The target is a nonstructural protein from Microviridae sp., with this sequence: MKLNAYTIFDVASGIYMRPFFSQADGQAIRGFKDIATDADHEVGKHPEDYTLFRVGSFNDTTGKMDGDELEKLATGLEMVAQDRQPTQADLKLATEG

The starting antibody Fv, its heavy (HC) and light (LC) chains each numbered sequentially: VH: QVQLKESGPGLVAPSQSLSITCTVSGFSITGQAMNWVRQPPGKGLEWLGMIVTPEYIAYNSALKSRLSISKDNSKSQVFLKMNSLHTDDTARYYCARQYYGGLDYWGQGTTLTVSS VL: DIQMTQSPASLSASVGETVTITCRASGNIYKRLAWYQQKQGKSPQLLVYYADKLADGVPSRFSGSGSGTQYSLKINSLQPEDFGSYYCQHLGGPPSTFGGGTKLEIK

Co-folded model of the target and the binder:
């Protein structure tokens, strides 16, 4: 199976974090959203500094790692903005008052 | 040994365009945050923008409509373009690397004079 | 966008004095702040990164401090070579901004 390789770039430091692997971009983006909206995580403390990139792949059948061009997938601010969308409960409370 | 060197036209007429090249040696610019900064004569520093990848470019909000930043990783060059020049764009233009929370390496800068 | 308000705009002091330059950010910048020294006719040089860490080769009489929206550069025991201009810069999520600068003149 071919896994995608991802990293998180910290613009303040100019440094990429250690890569991690997932089967699909959606899984990586959800994991990034979880830490970007977590007030106790460094990414969540200042999400404006962080950007998720796809950087390559790993084939778990052959053991081969392939690099690719850095592909921007999401920013920390985008993840925070998505998380602040009103829920159905919030909308019901507003209409029942 | 790290070196950044800006080169540009020196003198340009108003309404024309500026192209400045930053040539880098001593480190790879691939995936690095490279910045442009200018300084009008006798005035302070003004951040113009930065590039990390073709998909990650940011600009000074007031100048965004006139600016374009790009780079060629294989040539170790970063490019600044600015359109519709005014006399107020007269300044020294610097490129700099962003690393560990600061602009740690700066070029010597190149002077642009916008005059009729 | 984060605005940086730097003060004072100019400062005159004697050799051996201690001076403080301040920067206020319009919002929390989480110590993503650098300080630079610029001598006349030269490129800026990094003094402090991450608000309170000295760049390599910077004399220990320089120190940075602050958190949140309030940051300071302190120069103890001023030397003749310390005259020039000083700038703070926010370097968190873009856009980045510089403070207006402080011209330090030695009496």
């Amino acid at each position: 199976m071919k896994l995608n390789a991802y990293t998180i770039f910290d613009v303040a430091s100019g440094i990429y974090m250690r890569p991690f692997f997932s089967q699909a971009d959606g899984q990586a983006i959800r994991g990034f959203k979880d830490i970007a909206t977590d007030a106790d995580h460094e990414v969540g403390k200042h999400p404006e500094d962080y950007t998720l990139f796809r950087v390559g792949s790993f084939n778990d059948t052959t053991g081969k790692m392939d690099g690719d061009e850095l592909e921007k997938l999401a920013t920390g601010l985008e993840m925070v903005a998505q998380d602040r969308q009103p829920t159905q409960a919030d909308l019901k409370l507003a209409t029942e008052g | 040994q790290v070196q950044l060197k800006e080169s540009g036209p020196g003198l340009v007429a108003p309404s024309q365009s500026l192209s400045i090249t930053c040539t880098v040696s001593g480190f790879s610019i691939t995936g690095q945050a490279m910045n442009w900064v200018r300084q009008p004569p006798g005035k302070g520093l003004e951040w113009l923008g930065m590039i990390v990848t073709p998909e990650y470019i940011a600009y000074n909000s007031a100048l965004k409509s006139r600016l374009s930043i790009s780079k060629d990783n294989s040539k170790s060059q970063v490019f600044l373009k600015m359109n519709s020049l005014h006399t107020d764009d007269t300044a020294r233009y610097y490129c700099a690397r962003q690393y560990y929370g600061g602009l740690d390496y700066w070029g010597q800068g190149t002077t642009l004079t916008v005059s009729s | 966008d984060i605005q940086m308000t730097q003060s004072p705009a100019s400062l005159s002091a004697s050799v051996g004095e201690t001076v403080t330059i301040t920067c206020r950010a319009s919002g929390n910048i989480y110590k993503r702040l650098a300080w630079y020294q610029q001598k006349q006719g030269k490129s800026p040089q990094l003094l402090v990164y991450y608000a309170d860490k000295l760049a390599d080769g910077v004399p220990s009489r320089f120190s940075g401090s602050g958190s949140g929206t309030q940051y300071s550069l302190k120069i103890n025991s001023l030397q003749p070579e310390d005259f020039g201009s000083y700038y703070c810069q926010h370097l968190g999520g873009p856009p980045s901004t510089f403070g207006g600068g402080t011209k330090l003149e030695i009496k």

All structures and binding changes described here are computed predictions, not experimental observations.

LC G93, in CDR-L3, hydrogen bonds through its backbone to target D49. Do the LC G93S variant and the starting design bind about equally? No, the variant is predicted to bind worse, so the start remains the incumbent, the best design so far. Serine cannot be placed reliably, leaving the cause unclear.

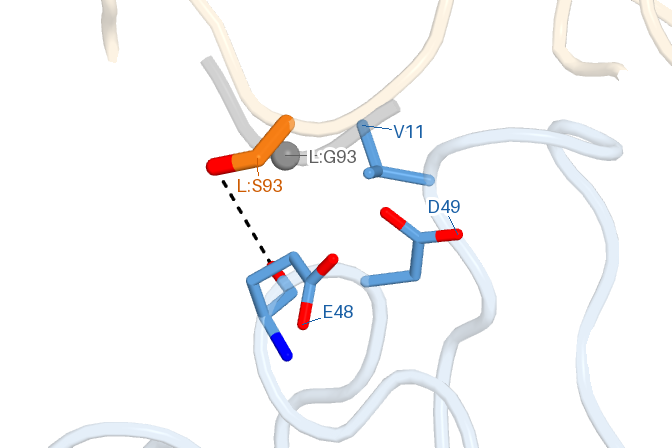
LC G93S near target V11, E48 and D49, with the old residue gray, the new one orange and target residues blue. Here and below, any dashes link polar atoms that lie close in one sampled model; the description keeps to bonds found in a majority of the models.

HC Q98, in CDR-H3, hydrogen bonds to the backbone of target V11. True or false: HC Q98Y changes binding very little? False; predicted binding deteriorates sharply. No dependable structure emerges, though a bulky ring may not fit where glutamine reaches the target's main chain.

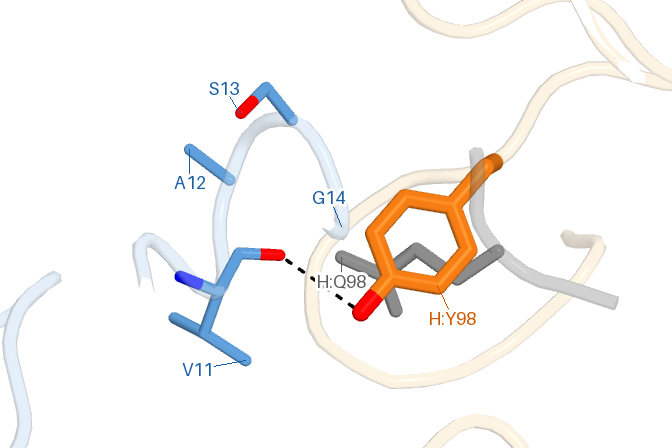
HC Q98Y beside target V11, A12, S13 and G14.

LC Y50, in CDR-L2, rests against target S13. Does LC Y50D enhance affinity, reduce it or leave it alone? It reduces predicted affinity and is dropped. The new contacts are uncertain, but a short, charged aspartate is plausibly a poor replacement for the ring's broad surface.

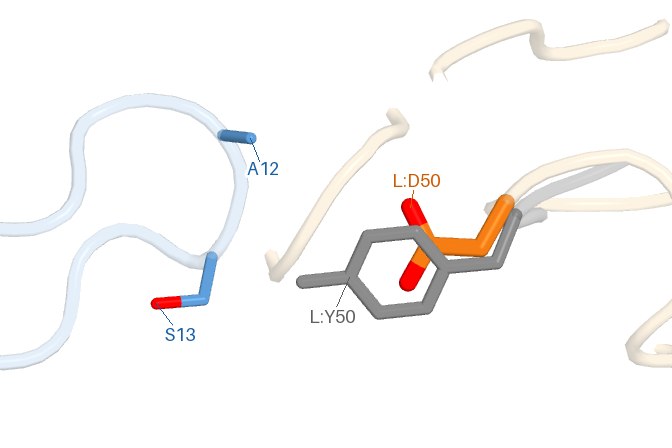
LC Y50D, overlaid on the incumbent's pose, with target A12 and S13.

HC A33, in CDR-H1, only grazes target F9. Is HC A33V a gain-of-affinity substitution? Yes, predicted affinity improves, and this variant becomes the incumbent. Valine packs against target F9 and V11, probably filling a hydrophobic gap. That apparently outweighs the packing lost between HC Y56 and target T51, and between LC R32 and target A12.

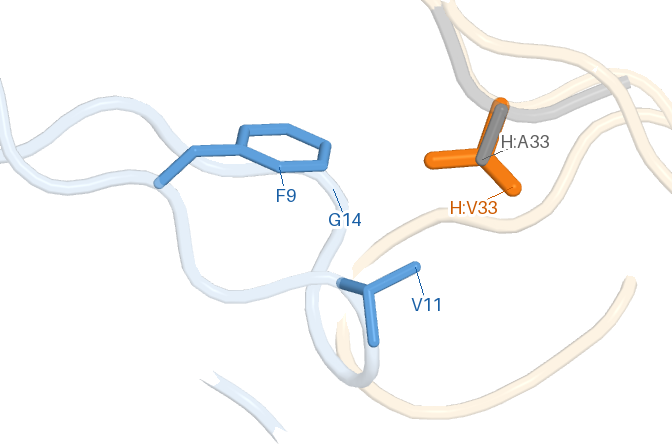
HC A33V with target F9, V11 and G14.

In CDR-H3, HC Y100 and G101 form backbone-to-backbone hydrogen bonds with target S13 and A12 respectively, and the tyrosine lies against target I15. Is HC Y100N/G101Y likely to reinforce the interaction? Yes, modelled binding strengthens, and both substitutions are kept.

Both backbone bonds survive, while HC Y101 adds a hydrogen bond to target D10 and packs against target A12 and S13. HC N100 gives up the contact with target I15, and LC R32 loses a salt bridge to target E42. The new tyrosine may more than compensate, but neither substitution is tested alone, so the credit belongs to the pair.

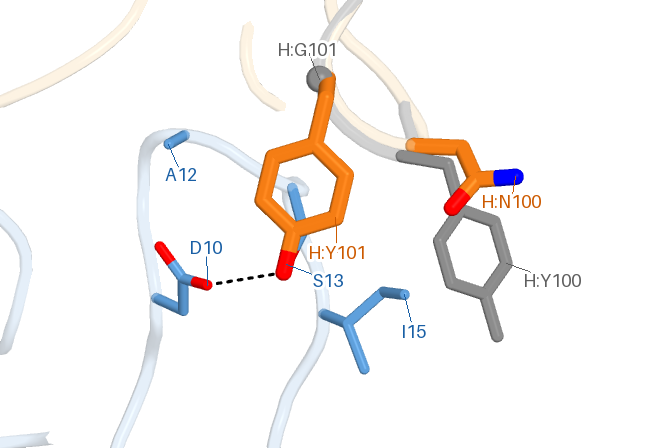
HC Y100N/G101Y with target D10, A12, S13 and I15.

Next door, HC Y99 leans on target I15. Do the HC Y99E variant and the incumbent bind about equally? No, the variant is expected to bind worse. Glutamate merely brushes target S13, and HC Y101 loses its bond to target D10. Trading hydrophobic packing for an unpaired charge is the likely cost.

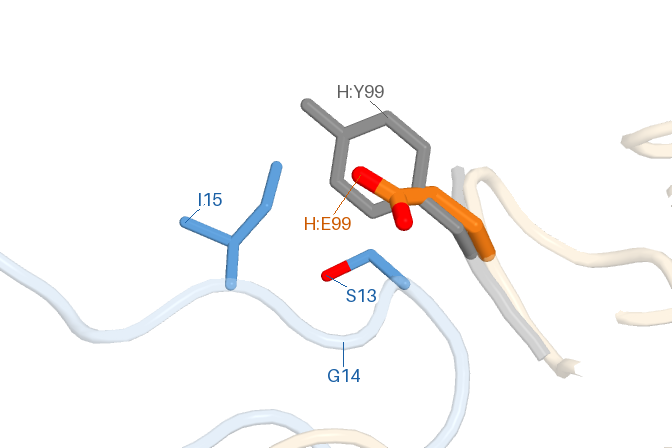
HC Y99E beside target S13, G14 and I15.

HC Q98 now bonds to the backbone of both target V11 and A12, and LC G93 still bonds to target D49. Is it true that HC Q98R/LC G93M changes binding very little? No, predicted binding deteriorates greatly.

Arginine keeps only the bond to target V11, while methionine exchanges the D49 bond for packing against target E48 and L77. LC R32 regains its bridge to target E42, but HC V33 leaves target V11, and the bonds from HC Y101 and LC Y30 to the target backbone at A12 and K45 break. The longer side chains may shift the whole interface, though their effects cannot be separated here.

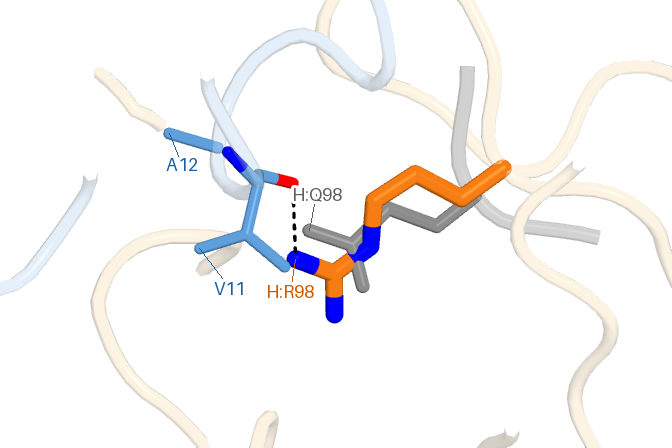
HC Q98R with target V11 and A12.

HC T53, in CDR-H2, sits against target F53 and L70. Is HC T53I affinity-enhancing, affinity-reducing or neutral? It is predicted to enhance affinity, and it joins the incumbent. Isoleucine touches the same residues, so the gain probably comes from offering these hydrophobic partners more nonpolar surface and no hydroxyl to bury.

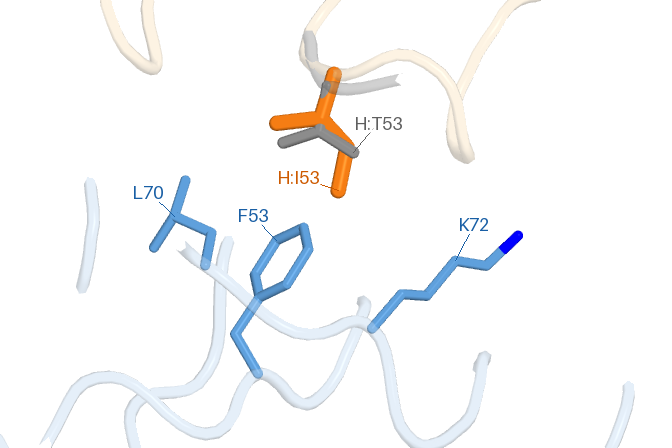
HC T53I with target F53, L70 and K72.

LC G93 retains its backbone bond to target D49. In this new background, is LC G93S a gain-of-affinity substitution? No, computed affinity falls steeply. Serine keeps that bond, touches target E48 and hydrogen bonds to its backbone. However, LC Y30 stops packing against target K45, and LC R32 loses a hydrogen bond to target Y50. Making room for even a small side chain here may disturb the neighbouring CDR-L1.

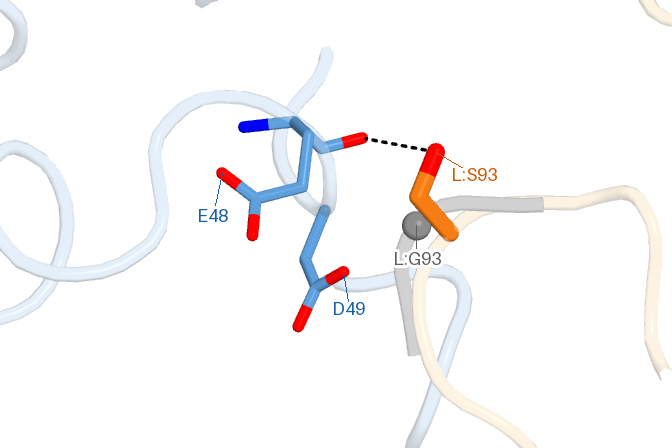
LC G93S beside target E48 and D49.

HC E55, in CDR-H2, lies against target K72 and hydrogen bonds to it through the backbone. Is the interaction likely to be reinforced by HC E55D? No, predicted binding stays about the same, and the incumbent stands. Aspartate preserves the charge and both contacts, suggesting that the small difference in length matters little.

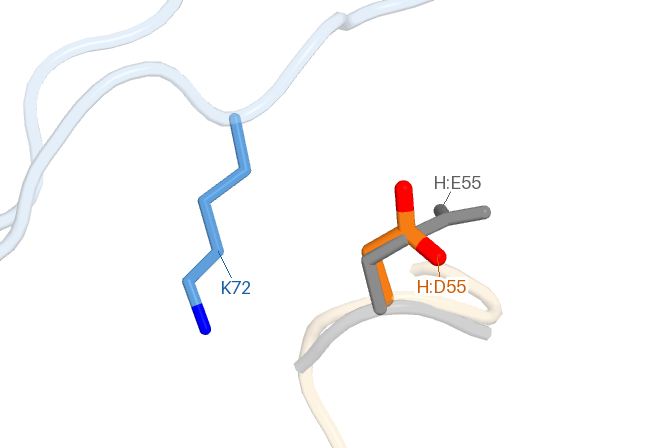
HC E55D with target K72.

HC Y99 still contacts target I15. Do the HC Y99I variant and the incumbent bind about equally? Yes, according to the prediction, so tyrosine stays. Isoleucine packs against target G14 instead. Together with the glutamate result, this suggests that the position needs some hydrophobic packing, but not necessarily a ring.

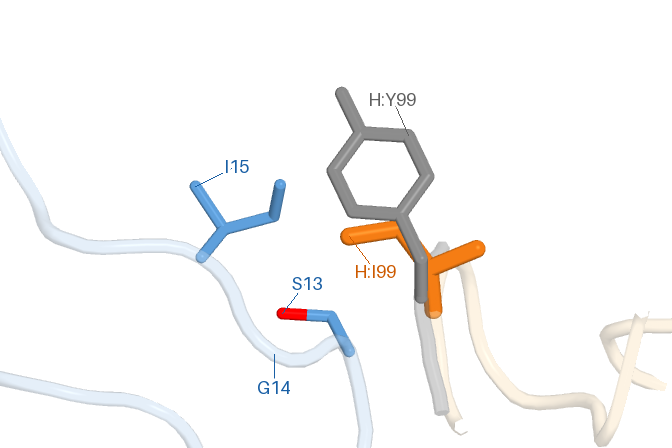
HC Y99I beside target S13, G14 and I15.

LC R32, in CDR-L1, forms salt bridges with target D10 and D49, hydrogen bonds to target H46 and Y50, and packs against target A12 and H46. LC L91, in CDR-L3, just reaches target A12. True or false: LC R32A/L91K changes binding very little? False; modelled binding is far weaker. The variant has no trustworthy bound structure. Losing arginine's polar network is a plausible cause, but lysine may also contribute.

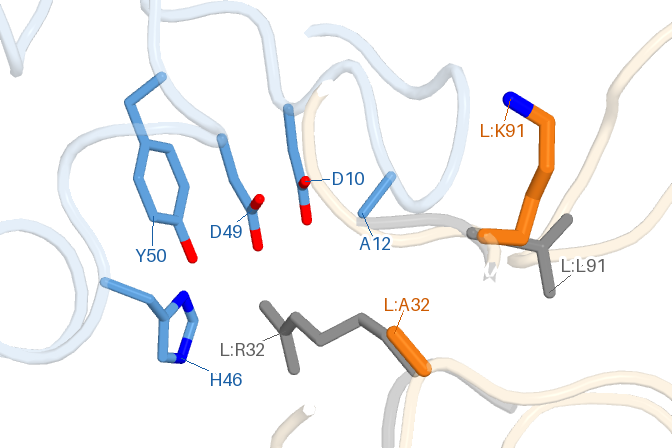
LC R32A/L91K with target D10, A12, H46, D49 and Y50.

HC Y56, in CDR-H2, covers target F9 and V11. Does HC Y56Q raise affinity, lower it or leave it unchanged? It lowers predicted affinity substantially. Glutamine instead touches and hydrogen bonds to target T51, which seems poor compensation for withdrawing a ring from the hydrophobic patch.

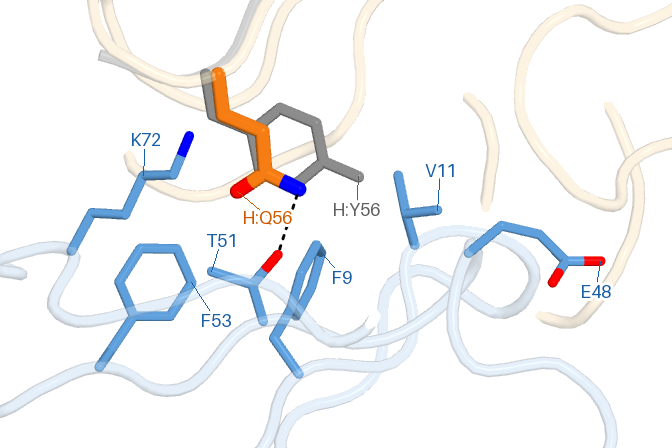
HC Y56Q with target residues including F9, V11, T51 and F53.

LC L91 makes only glancing contact with target A12. Is LC L91F a gain-of-affinity substitution? No, it brings a large predicted loss. Phenylalanine does pack against target A12, but LC Y30 loses its hydrogen bond and packing with target K45, and LC R32 loses its salt bridge to target D10. The ring probably crowds CDR-L1 out of position.

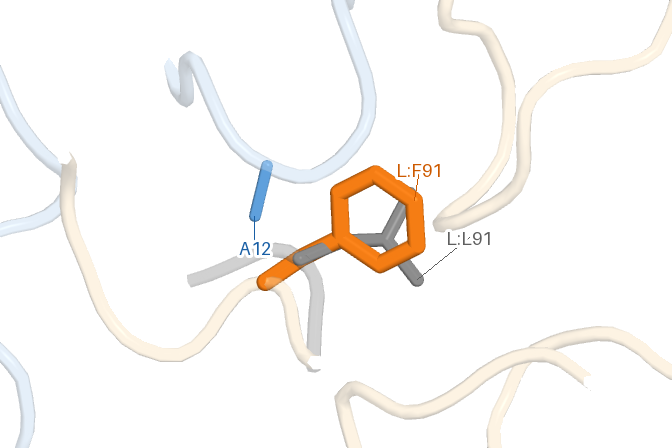
LC L91F beside target A12.

HC G31, in CDR-H1, makes a backbone hydrogen bond to target Y16, while LC L91 still skims target A12. Is HC G31L/LC L91Y likely to reinforce the interaction? No, it is predicted to undermine it severely. No reliable contacts are available to explain why. The result echoes the phenylalanine variant, but either substitution could be responsible.

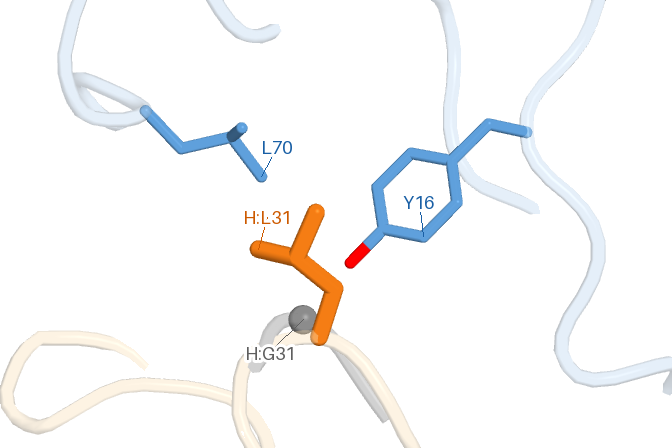
HC G31L with target Y16 and L70.

The best design overall carries HC A33V/T53I/Y100N/G101Y and an unchanged LC. It is predicted to bind far better than the start, with moderate confidence in the modelled interface. Its sequence: VH: QVQLKESGPGLVAPSQSLSITCTVSGFSITGQVMNWVRQPPGKGLEWLGMIVIPEYIAYNSALKSRLSISKDNSKSQVFLKMNSLHTDDTARYYCARQYNYGLDYWGQGTTLTVSS VL: DIQMTQSPASLSASVGETVTITCRASGNIYKRLAWYQQKQGKSPQLLVYYADKLADGVPSRFSGSGSGTQYSLKINSLQPEDFGSYYCQHLGGPPSTFGGGTKLEIK

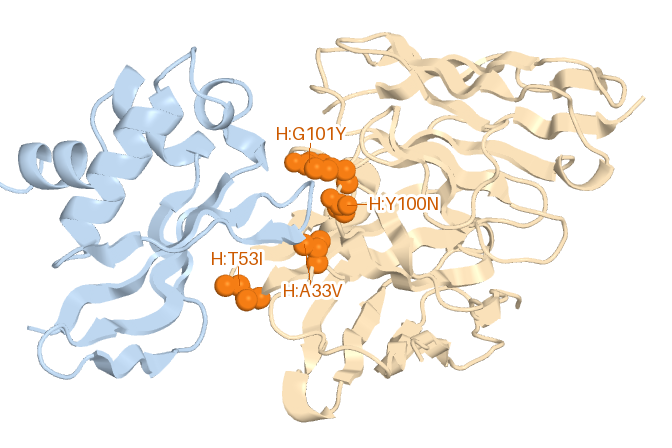
The final complex, with the target pale blue, the binder pale orange and the side chains that differ from the start as orange spheres.

For this target, the predictions favor hydrophobic coverage of F9, V11, F53 and L70. Valine at HC 33, isoleucine at HC 53 and tyrosine at HC 56 supply it, alongside HC M50 and V52. Along the target stretch from D10 to I15, they favor glutamine at HC 98 to bond with the backbone, tyrosine or isoleucine at HC 99 for packing, and the HC N100/Y101 pair. HC G31 adds a backbone bond to target Y16, and either acidic residue serves at HC 55, beside target K72.

On the light chain, they favor keeping LC R32 paired with target D10 and D49, LC Y30 against target K45 and H46, and LC Y50 near target S13. They disfavor a side chain at LC 93, a ring at LC 91, extra bulk at HC 98, and small polar or acidic replacements for the tyrosines at HC 56, HC 99 and LC 50. A new contact is worth having only if it adds more than it displaces.